The target is an RmlC-type cupin domain-containing protein from Pseudomonadota.

Target sequence: MIVDENMPNLADIKPEDRRVSNIRNGKFVTLISDGVEDGSVLQLNDDKPLGTGFHIYRMAAGETTVAHQHASDEEFYIIEGDIIDHDVTRYGAGDLVWLRKGTEHTSYSPNGCLIVVYLEA

Starting minibinder sequence: NLTEAERQLVKIMRQGRFLDKMIAKLEEMEEEGDDSEEGREARELLAEFIESSAKKLPRMIDRYIEDNQ

Predicted structure:
Amino acid sequence: MIVDENMPNLADIKPEDRRVSNIRNGKFVTLISDGVEDGSVLQLNDDKPLGTGFHIYRMAAGETTVAHQHASDEEFYIIEGDIIDHDVTRYGAGDLVWLRKGTEHTSYSPNGCLIVVYLEA
Amino acid sequence: NLTEAERQLVKIMRQGRFLDKMIAKLEEMEEEGDDSEEGREARELLAEFIESSAKKLPRMIDRYIEDNQ
């Protein structure tokens, strides 16, 4: 849309240009990696492969991730619960974490967790 | 460039390598013998982690075999 220079006129956001979901009742999709469950995600951006870009990631209590290496930086924030990386580093609610591109890791959530993740594929 | 079969195999090998590393780490921690609550909890969590991670490996292998027969 071309901005109308002489009028205070703002277009409504079209329904197809907005998606909203809530972690309390949103539909999480299970990630399958090589035949096994690898957590689940709430992801609104269809233009990104599932589990990439900006999304909410959930692990069930007692769940581990499949070991992986990141092709880009991974950044995440712990909303609730806990995670432990393979080197026994522990993260809890309120922690903001950055992992440099190329990092290999696997993680375990003893009590389950919800995290916000940004990860380029 | 790796084929999809080769990528699957790399993931299986990576899983196995991390299991080895975590088992070795747990053995080191057991030898150190930190008897504090924190030390015992850390070893217990790592043991649980190893167990949970190890359950995935056979399924990944079975999927690889299914996909490449």
């Amino acid at each position: 849309m071309i901005v109308d220079e002489n009028m205070p006129n703002l277009a409504d956001i079209k329904p197809e240009d907005r998606r909203v979901s809530n972690i309390r009742n949103g539909k999480f999709v299970t990630l399958i990696s090589d035949g096994v469950e690898d957590g689940s995600v709430l992801q609104l951006n269809d233009d990104k492969p599932l589990g990439t870009g900006f999304h909410i990631y959930r692990m069930a209590a007692g769940e581990t991730t499949v070991a992986h290496q990141h092709a880009s930086d991974e950044e995440f924030y712990i909303i609730e619960g806990d995670i432990i990386d393979h080197d026994v580093t522990r993260y809890g609610a309120g922690d903001l974490v950055w992992l440099r591109k190329g990092t290999e890791h696997t993680s375990y959530s003893p009590n389950g967790c919800l995290i916000v993740v940004y990860l380029e594929a | 460039n790796l084929t999809e079969a080769e990528r699957q195999l790399v993931k299986i090998m990576r899983q196995g390598r991390f299991l080895d590393k975590m088992i070795a780490k747990l053995e080191e921690m057991e030898e150190e013998g930190d008897d504090s609550e924190e030390g015992r909890e850390a070893r217990e969590l790592l043991a649980e982690f190893i167990e949970s991670s190890a359950k995935k490996l056979p399924r990944m292998i079975d999927r690889y075999i299914e996909d490449n027969q």

Every structure and outcome here is computed rather than measured, with each effect judged from a predicted interface.

## Step 1: Arg63 to His

We begin by modeling Arg63 to His in the binder's second helix, and it appears to enhance binding. Arginine rests against the target's Gly35, while histidine touches both Gly35 and its loop neighbor Asp34. A compact ring may suit that loop in this setting, although contacts also shift elsewhere, with binder Arg17 losing its salt bridge to target Glu104. This variant becomes our working design.

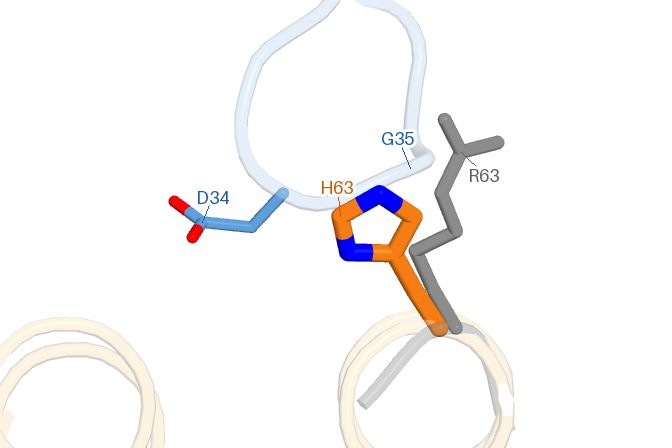
Arg63 to His beside target Asp34 and Gly35, with the old side chain in gray, the new one in orange and target residues in blue. Only one of the repeated predictions is pictured each time, with dashes for its possible hydrogen bonds; the text goes by what most predictions agree on, which may be fewer bonds.

## Step 2: Gln15 to Asp

Computationally, the binder carrying Gln15 to Asp, in the first helix, binds comparably to the working design. Both residues hydrogen bond to the backbone of target Ala67, and aspartate also nestles against that residue. Keeping the bond may be why a shorter, charged side chain is tolerated. We stay with Gln15.

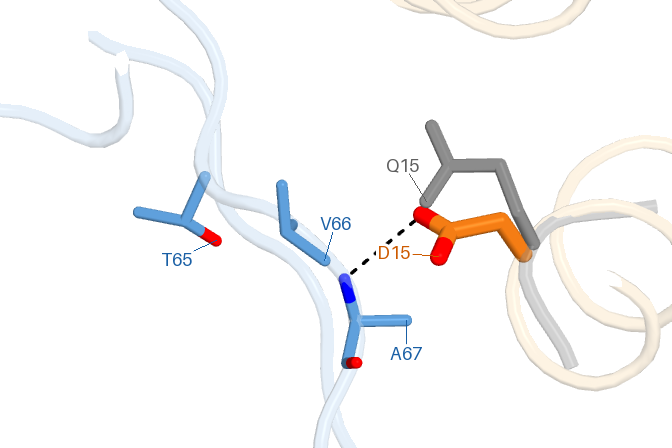
Gln15 to Asp, with target Thr65, Val66 and Ala67.

## Step 3: Pro58 to Asp

With Pro58 to Asp in the second helix, the binder is predicted to engage the target more tightly than the working design does. Neither residue makes a lasting contact with the target, so the effect is probably indirect. Proline lacks the backbone amide hydrogen that a helix uses, and replacing it may let the helices settle differently.

Consistent with that, binder Gln8, Lys11 and Gln15 gain contacts with target Asp34, Ser33 and Thr65, respectively, while binder Arg59 and Met60 give up some packing. We carry Asp58 forward.

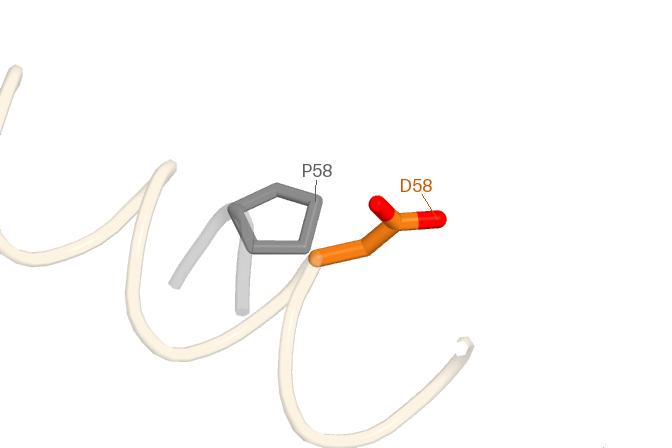
Pro58 to Asp, with no target residue near enough to be drawn.

## Step 4: Met60 to Tyr

Changing Met60 to Tyr in the second helix decreases the binder's predicted affinity. Methionine touches target Val36, and tyrosine extends that contact to Asp34 and Val66. New salt bridges appear elsewhere, but binder Gln15 loses its hold on target Thr65 and Val66. Perhaps the larger ring fits only at the first helix's expense. Met60 stays.

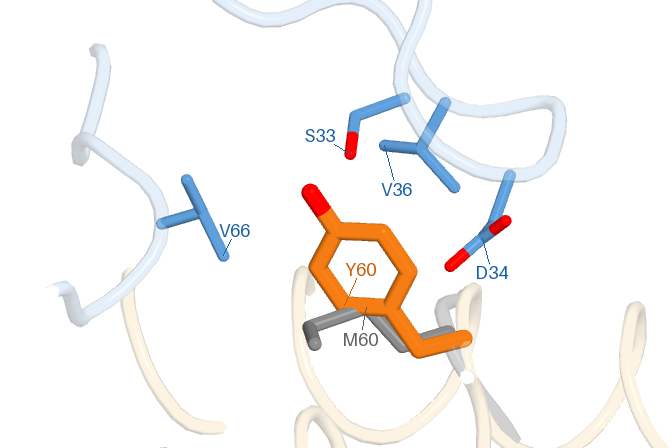
Met60 to Tyr among target Ser33, Asp34, Val36 and Val66.

## Step 5: Ser53 to Tyr

When we change Ser53 to Tyr, also in the second helix, the modeled interaction suffers. Serine only grazes target Thr64, whereas tyrosine presses against Thr64, Ala67 and Thr106. Meanwhile, binder Gln8, Lys11 and Arg14 each give up contact with the target. Despite some gains elsewhere, the added bulk may disturb the seating of the first helix, and we keep serine.

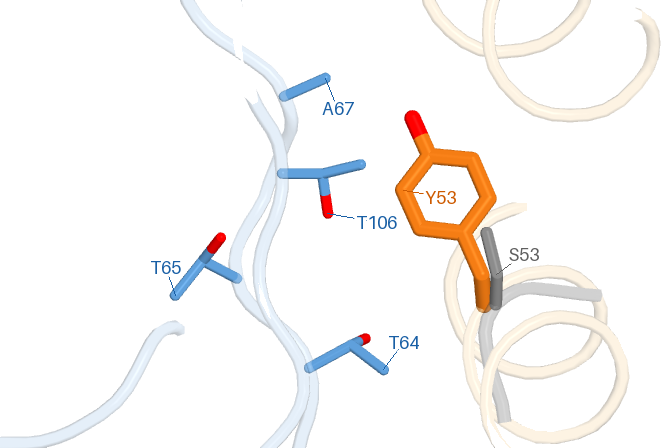
Ser53 to Tyr, with target Thr64, Thr65, Ala67 and Thr106.

## Step 6: Phe49 to Trp

Here we model Phe49 to Trp in the second helix, and it appears to impair binding severely. Phenylalanine lies across target Ile84 through His86 and Thr106 through Tyr108. Tryptophan keeps most of that patch, trading Thr106 for Thr64, but hydrogen bonds from binder Lys11 and Gln15 are lost. The size of the drop suggests a site fitted closely to the smaller ring. Phe49 remains.

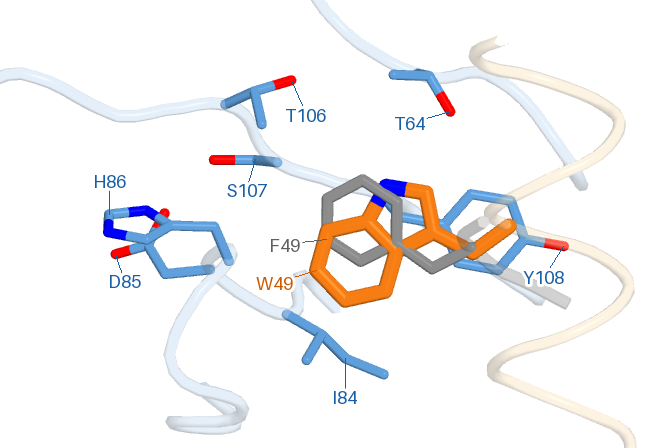
Phe49 to Trp, with target residues including Thr64, Ile84, His86, Thr106 and Tyr108.

## Step 7: Ala42 to Trp and Phe49 to Leu

The binder carrying both Ala42 to Trp and Phe49 to Leu in its second helix is computed to bind far less favorably than the working design. Beforehand, Ala42 just brushes target Val88 and Phe49 covers its broad patch. Afterward, the binder cannot be placed reliably, so we have no new contacts to read. Lost aromatic packing or added bulk could be responsible, and we take neither mutation forward.

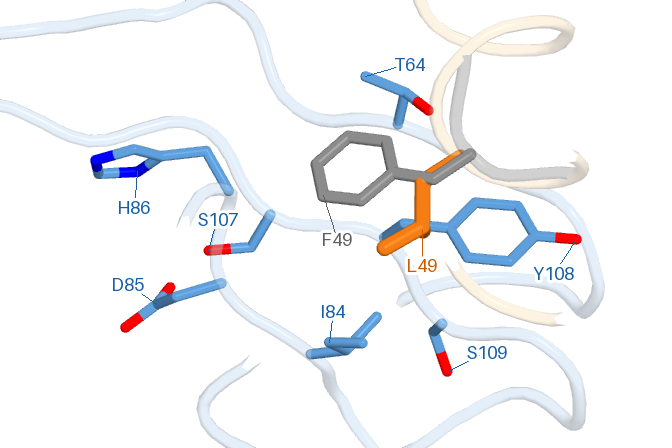
Phe49 to Leu, overlaid on the earlier design's pose, with target residues including Ile84, His86 and Tyr108.

## Step 8: Lys25 to Met

Bearing Lys25 to Met in the first helix, the binder is expected to engage the target much less tightly. Lysine lies against target Val88, next to the acidic Asp87. Methionine keeps a long side chain but removes the positive charge, which may matter here. That is only a guess, since the variant's position on the target is uncertain. We keep lysine.

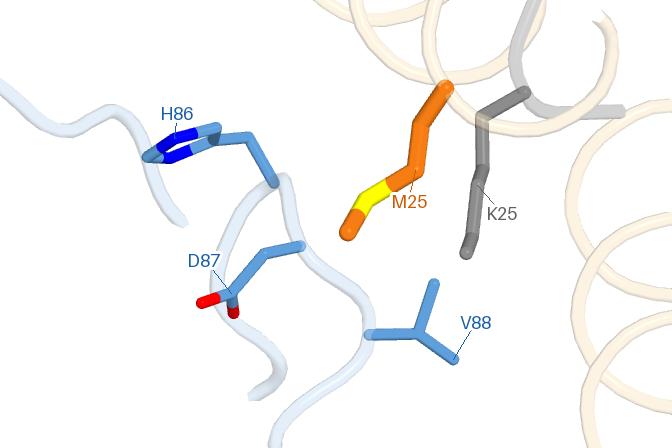
Lys25 to Met, with target His86, Asp87 and Val88.

## Step 9: Leu46 to Glu and Glu48 to Gln

Together, Leu46 to Glu and Glu48 to Gln in the second helix lower the predicted affinity. Gln48 preserves glutamate's hydrogen bond and packing with target Tyr108. Glu46, however, only skims target His86 and Val88, where leucine sits against Val88, and binder Lys25 loses that valine too. A charge may be a poor partner for this nonpolar side chain, but the mutations are not tested separately. Both are set aside.

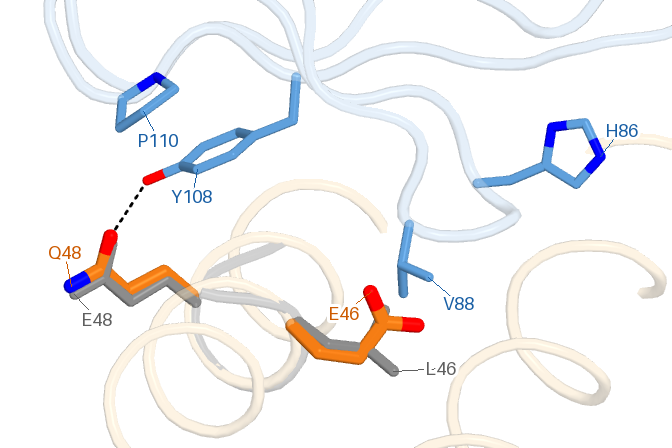
Leu46 to Glu and Glu48 to Gln, with target His86, Val88, Tyr108 and Pro110.

## Step 10: Arg14 to Thr

With Arg14 to Thr in the first helix, the computed interaction is essentially unaffected. Arginine lies along target Ala67 and His68 and forms a salt bridge with Glu104, while threonine scarcely reaches the target. Binder Lys11 exchanges its bonds to target Ser33 and Asp34 for a hydrogen bond to the Ala67 backbone. These contacts do not readily explain so little change. Arg14 stays.

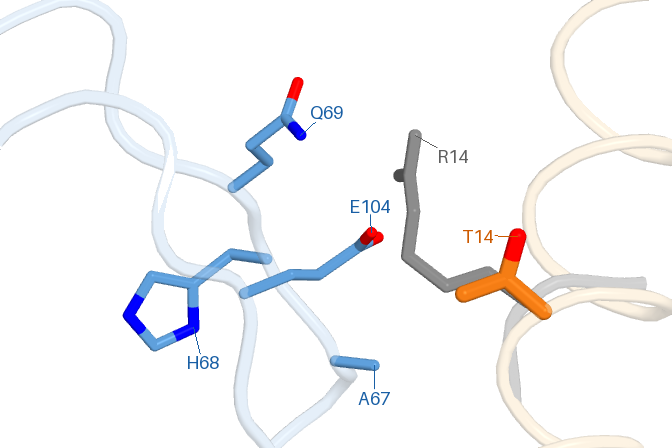
Arg14 to Thr near target Ala67, His68, Gln69 and Glu104.

## Step 11: His63 to Phe

Now we model His63 to Phe in the second helix, and it appears to leave binding about the same. Phenylalanine retains the packing against target Asp34 and Gly35 but cannot make histidine's hydrogen bond to the Asp34 backbone. That suggests the bond contributes little here. The working design keeps histidine.

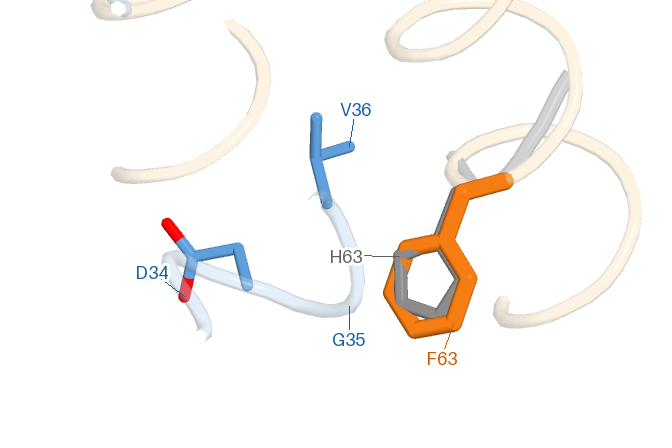
His63 to Phe, with target Asp34, Gly35 and Val36.

## Step 12: Lys56 to Trp and Arg59 to Phe

Computationally, the binder with Lys56 to Trp and Arg59 to Phe, both in the second helix, binds much less favorably. Lysine hydrogen bonds to the backbone of target Glu37 and Thr64, whereas tryptophan simply leans on Val36 and Val66. Arg59 hardly meets target Val36, and phenylalanine finds no stable partner. Losing those bonds, or positive charge near an acidic surface, could explain the drop, though we cannot assign it to either mutation. We keep neither.

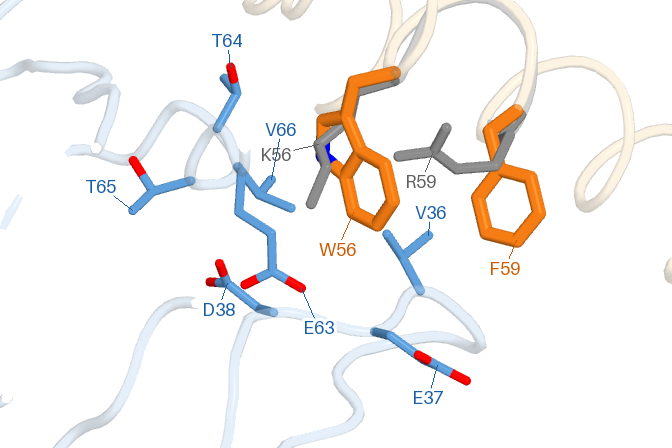
Lys56 to Trp and Arg59 to Phe, with target Val36 through Asp38 and Glu63 through Val66.

## Step 13: Glu4 to Tyr

The binder bearing Glu4 to Tyr, early in the first helix, is predicted to hold the target more tightly. Glutamate has no persistent contact, while tyrosine rests on target Asp34 and hydrogen bonds to the backbone of Asp34 and Gly35. Binder Arg7 and Gln8 also gain bonds to Asp34, although binder Lys11 and His63 lose hydrogen bonds to that region. Both the ring's reach and the removal of a negative charge near an aspartate may help. Tyr4 joins the working design.

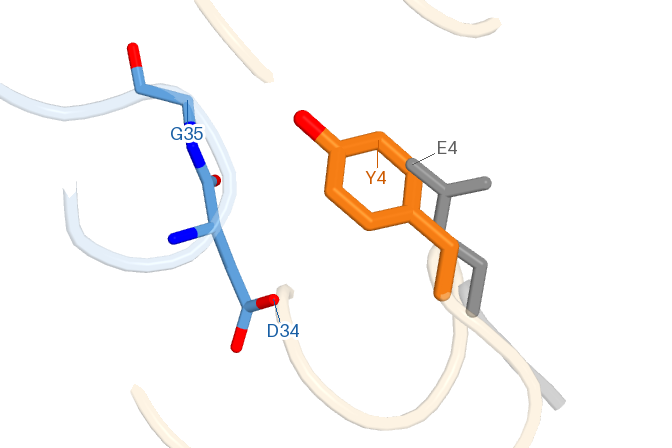
Glu4 to Tyr beside target Asp34 and Gly35.

## Step 14: Glu48 to Asp

In the second helix, Glu48 to Asp does not appreciably alter predicted affinity. The shorter side chain still touches target Tyr108 but loses glutamate's hydrogen bond to it, so that bond seems dispensable. We continue with Glu48.

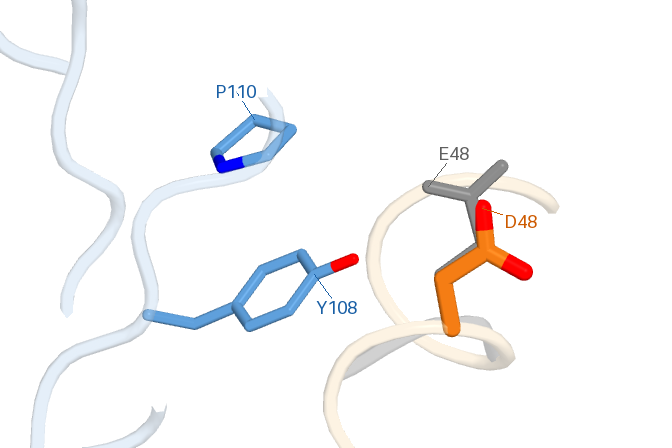
Glu48 to Asp, with target Tyr108 and Pro110.

## Step 15: Ala42 to Arg and His63 to Arg

When Ala42 to Arg and His63 to Arg enter the second helix together, the modeled interaction benefits. Alanine makes no steady contact, but Arg42 lies against target Val88 and hydrogen bonds to its backbone. Arg63 keeps histidine's contacts with target Gly35 and Val36 and adds a bond to the Gly35 backbone, as binder Tyr4 loses its own bond there.

Long, positive side chains plausibly suit this acidic target. Still, Arg63 restores a residue that fared worse than histidine in step 1, so we cannot assume that each mutation helps. Both go forward.

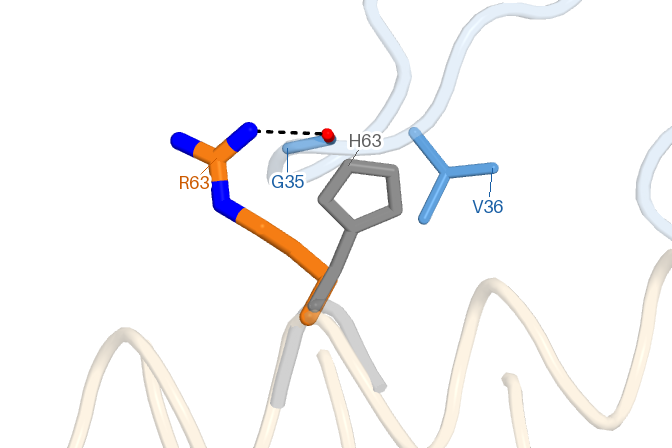
His63 to Arg beside target Gly35 and Val36.

## Step 16: Tyr4 to Lys and Phe18 to Asn

Here we model Tyr4 to Lys with Phe18 to Asn in the first helix, and the pair appears to impair binding greatly. Lysine gives up tyrosine's grip on target Asp34. Phenylalanine spans target Ala67, His86 and Glu104 through Thr106, whereas asparagine only touches Thr106 and hydrogen bonds to Glu104. Lost aromatic surface is a likely cause, though each site's share is unknown. Both rings stay.

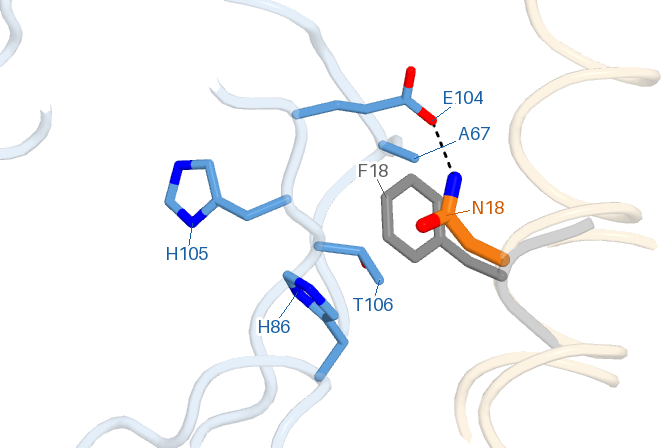
Phe18 to Asn among target Ala67, His86, Glu104, His105 and Thr106.

## Step 17: Gln15 to Ile

The binder carrying Gln15 to Ile in the first helix is computed to bind less favorably than the working design. Glutamine now hydrogen bonds to target Thr106 and the backbone of Thr65 and Ala67, and it touches Val66. Isoleucine merely rests on Ala67. Since aspartate is tolerated in step 2, this position seems to need a side chain that can hydrogen bond. We retain Gln15.

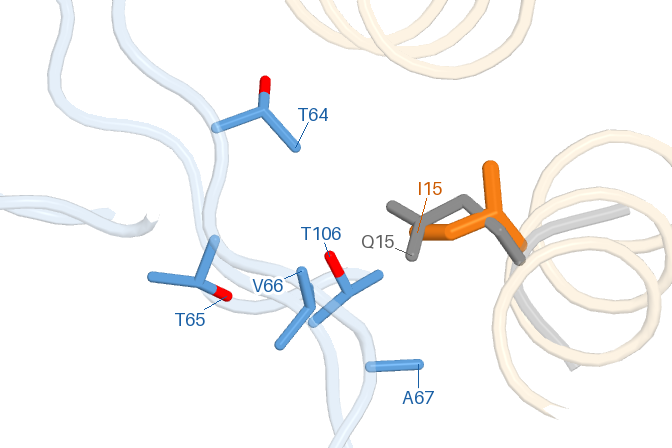
Gln15 to Ile, with target Thr64 through Ala67 and Thr106.

## What the predictions favor

The best design in this series comes from step 15, and its predicted binding is far better than the start's, with a confidently modeled interface. It carries Glu4 to Tyr, Ala42 to Arg and Pro58 to Asp, with position 63 back at arginine.

Final sequence: NLTYAERQLVKIMRQGRFLDKMIAKLEEMEEEGDDSEEGRERRELLAEFIESSAKKLDRMIDRYIEDNQ

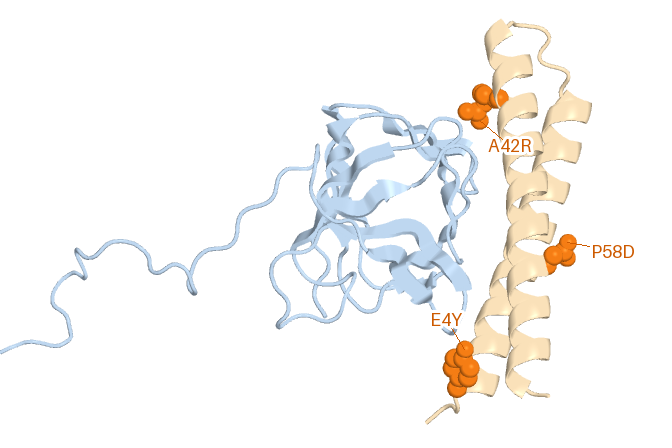
The whole final complex, with the target in pale blue, the binder in pale orange and side chains that differ from the start as orange spheres.

So what does this target want? The predictions favor an aromatic center, with binder Phe18 and Phe49 covering the surface around target His86 and Thr106. Beside it, binder Lys25, Arg42 and Leu46 gather around target Val88. They also favor side chains that bond to exposed target backbone: binder Tyr4 at the Asp34 loop, Gln15 at Thr65 and Ala67, and Lys56 at Glu37 and Thr64. The evidence for binder positions 18, 42, 46 and 56 comes only from contacts and paired mutations. Positions 14, 48 and 63 accept some variety.

The predictions argue against proline at binder position 58, larger aromatic side chains at 49, 53 and 60, and nonpolar replacements at 15 and 25. They favor side chains that fit while preserving the surrounding hydrogen bonds over those that simply cover more of the target.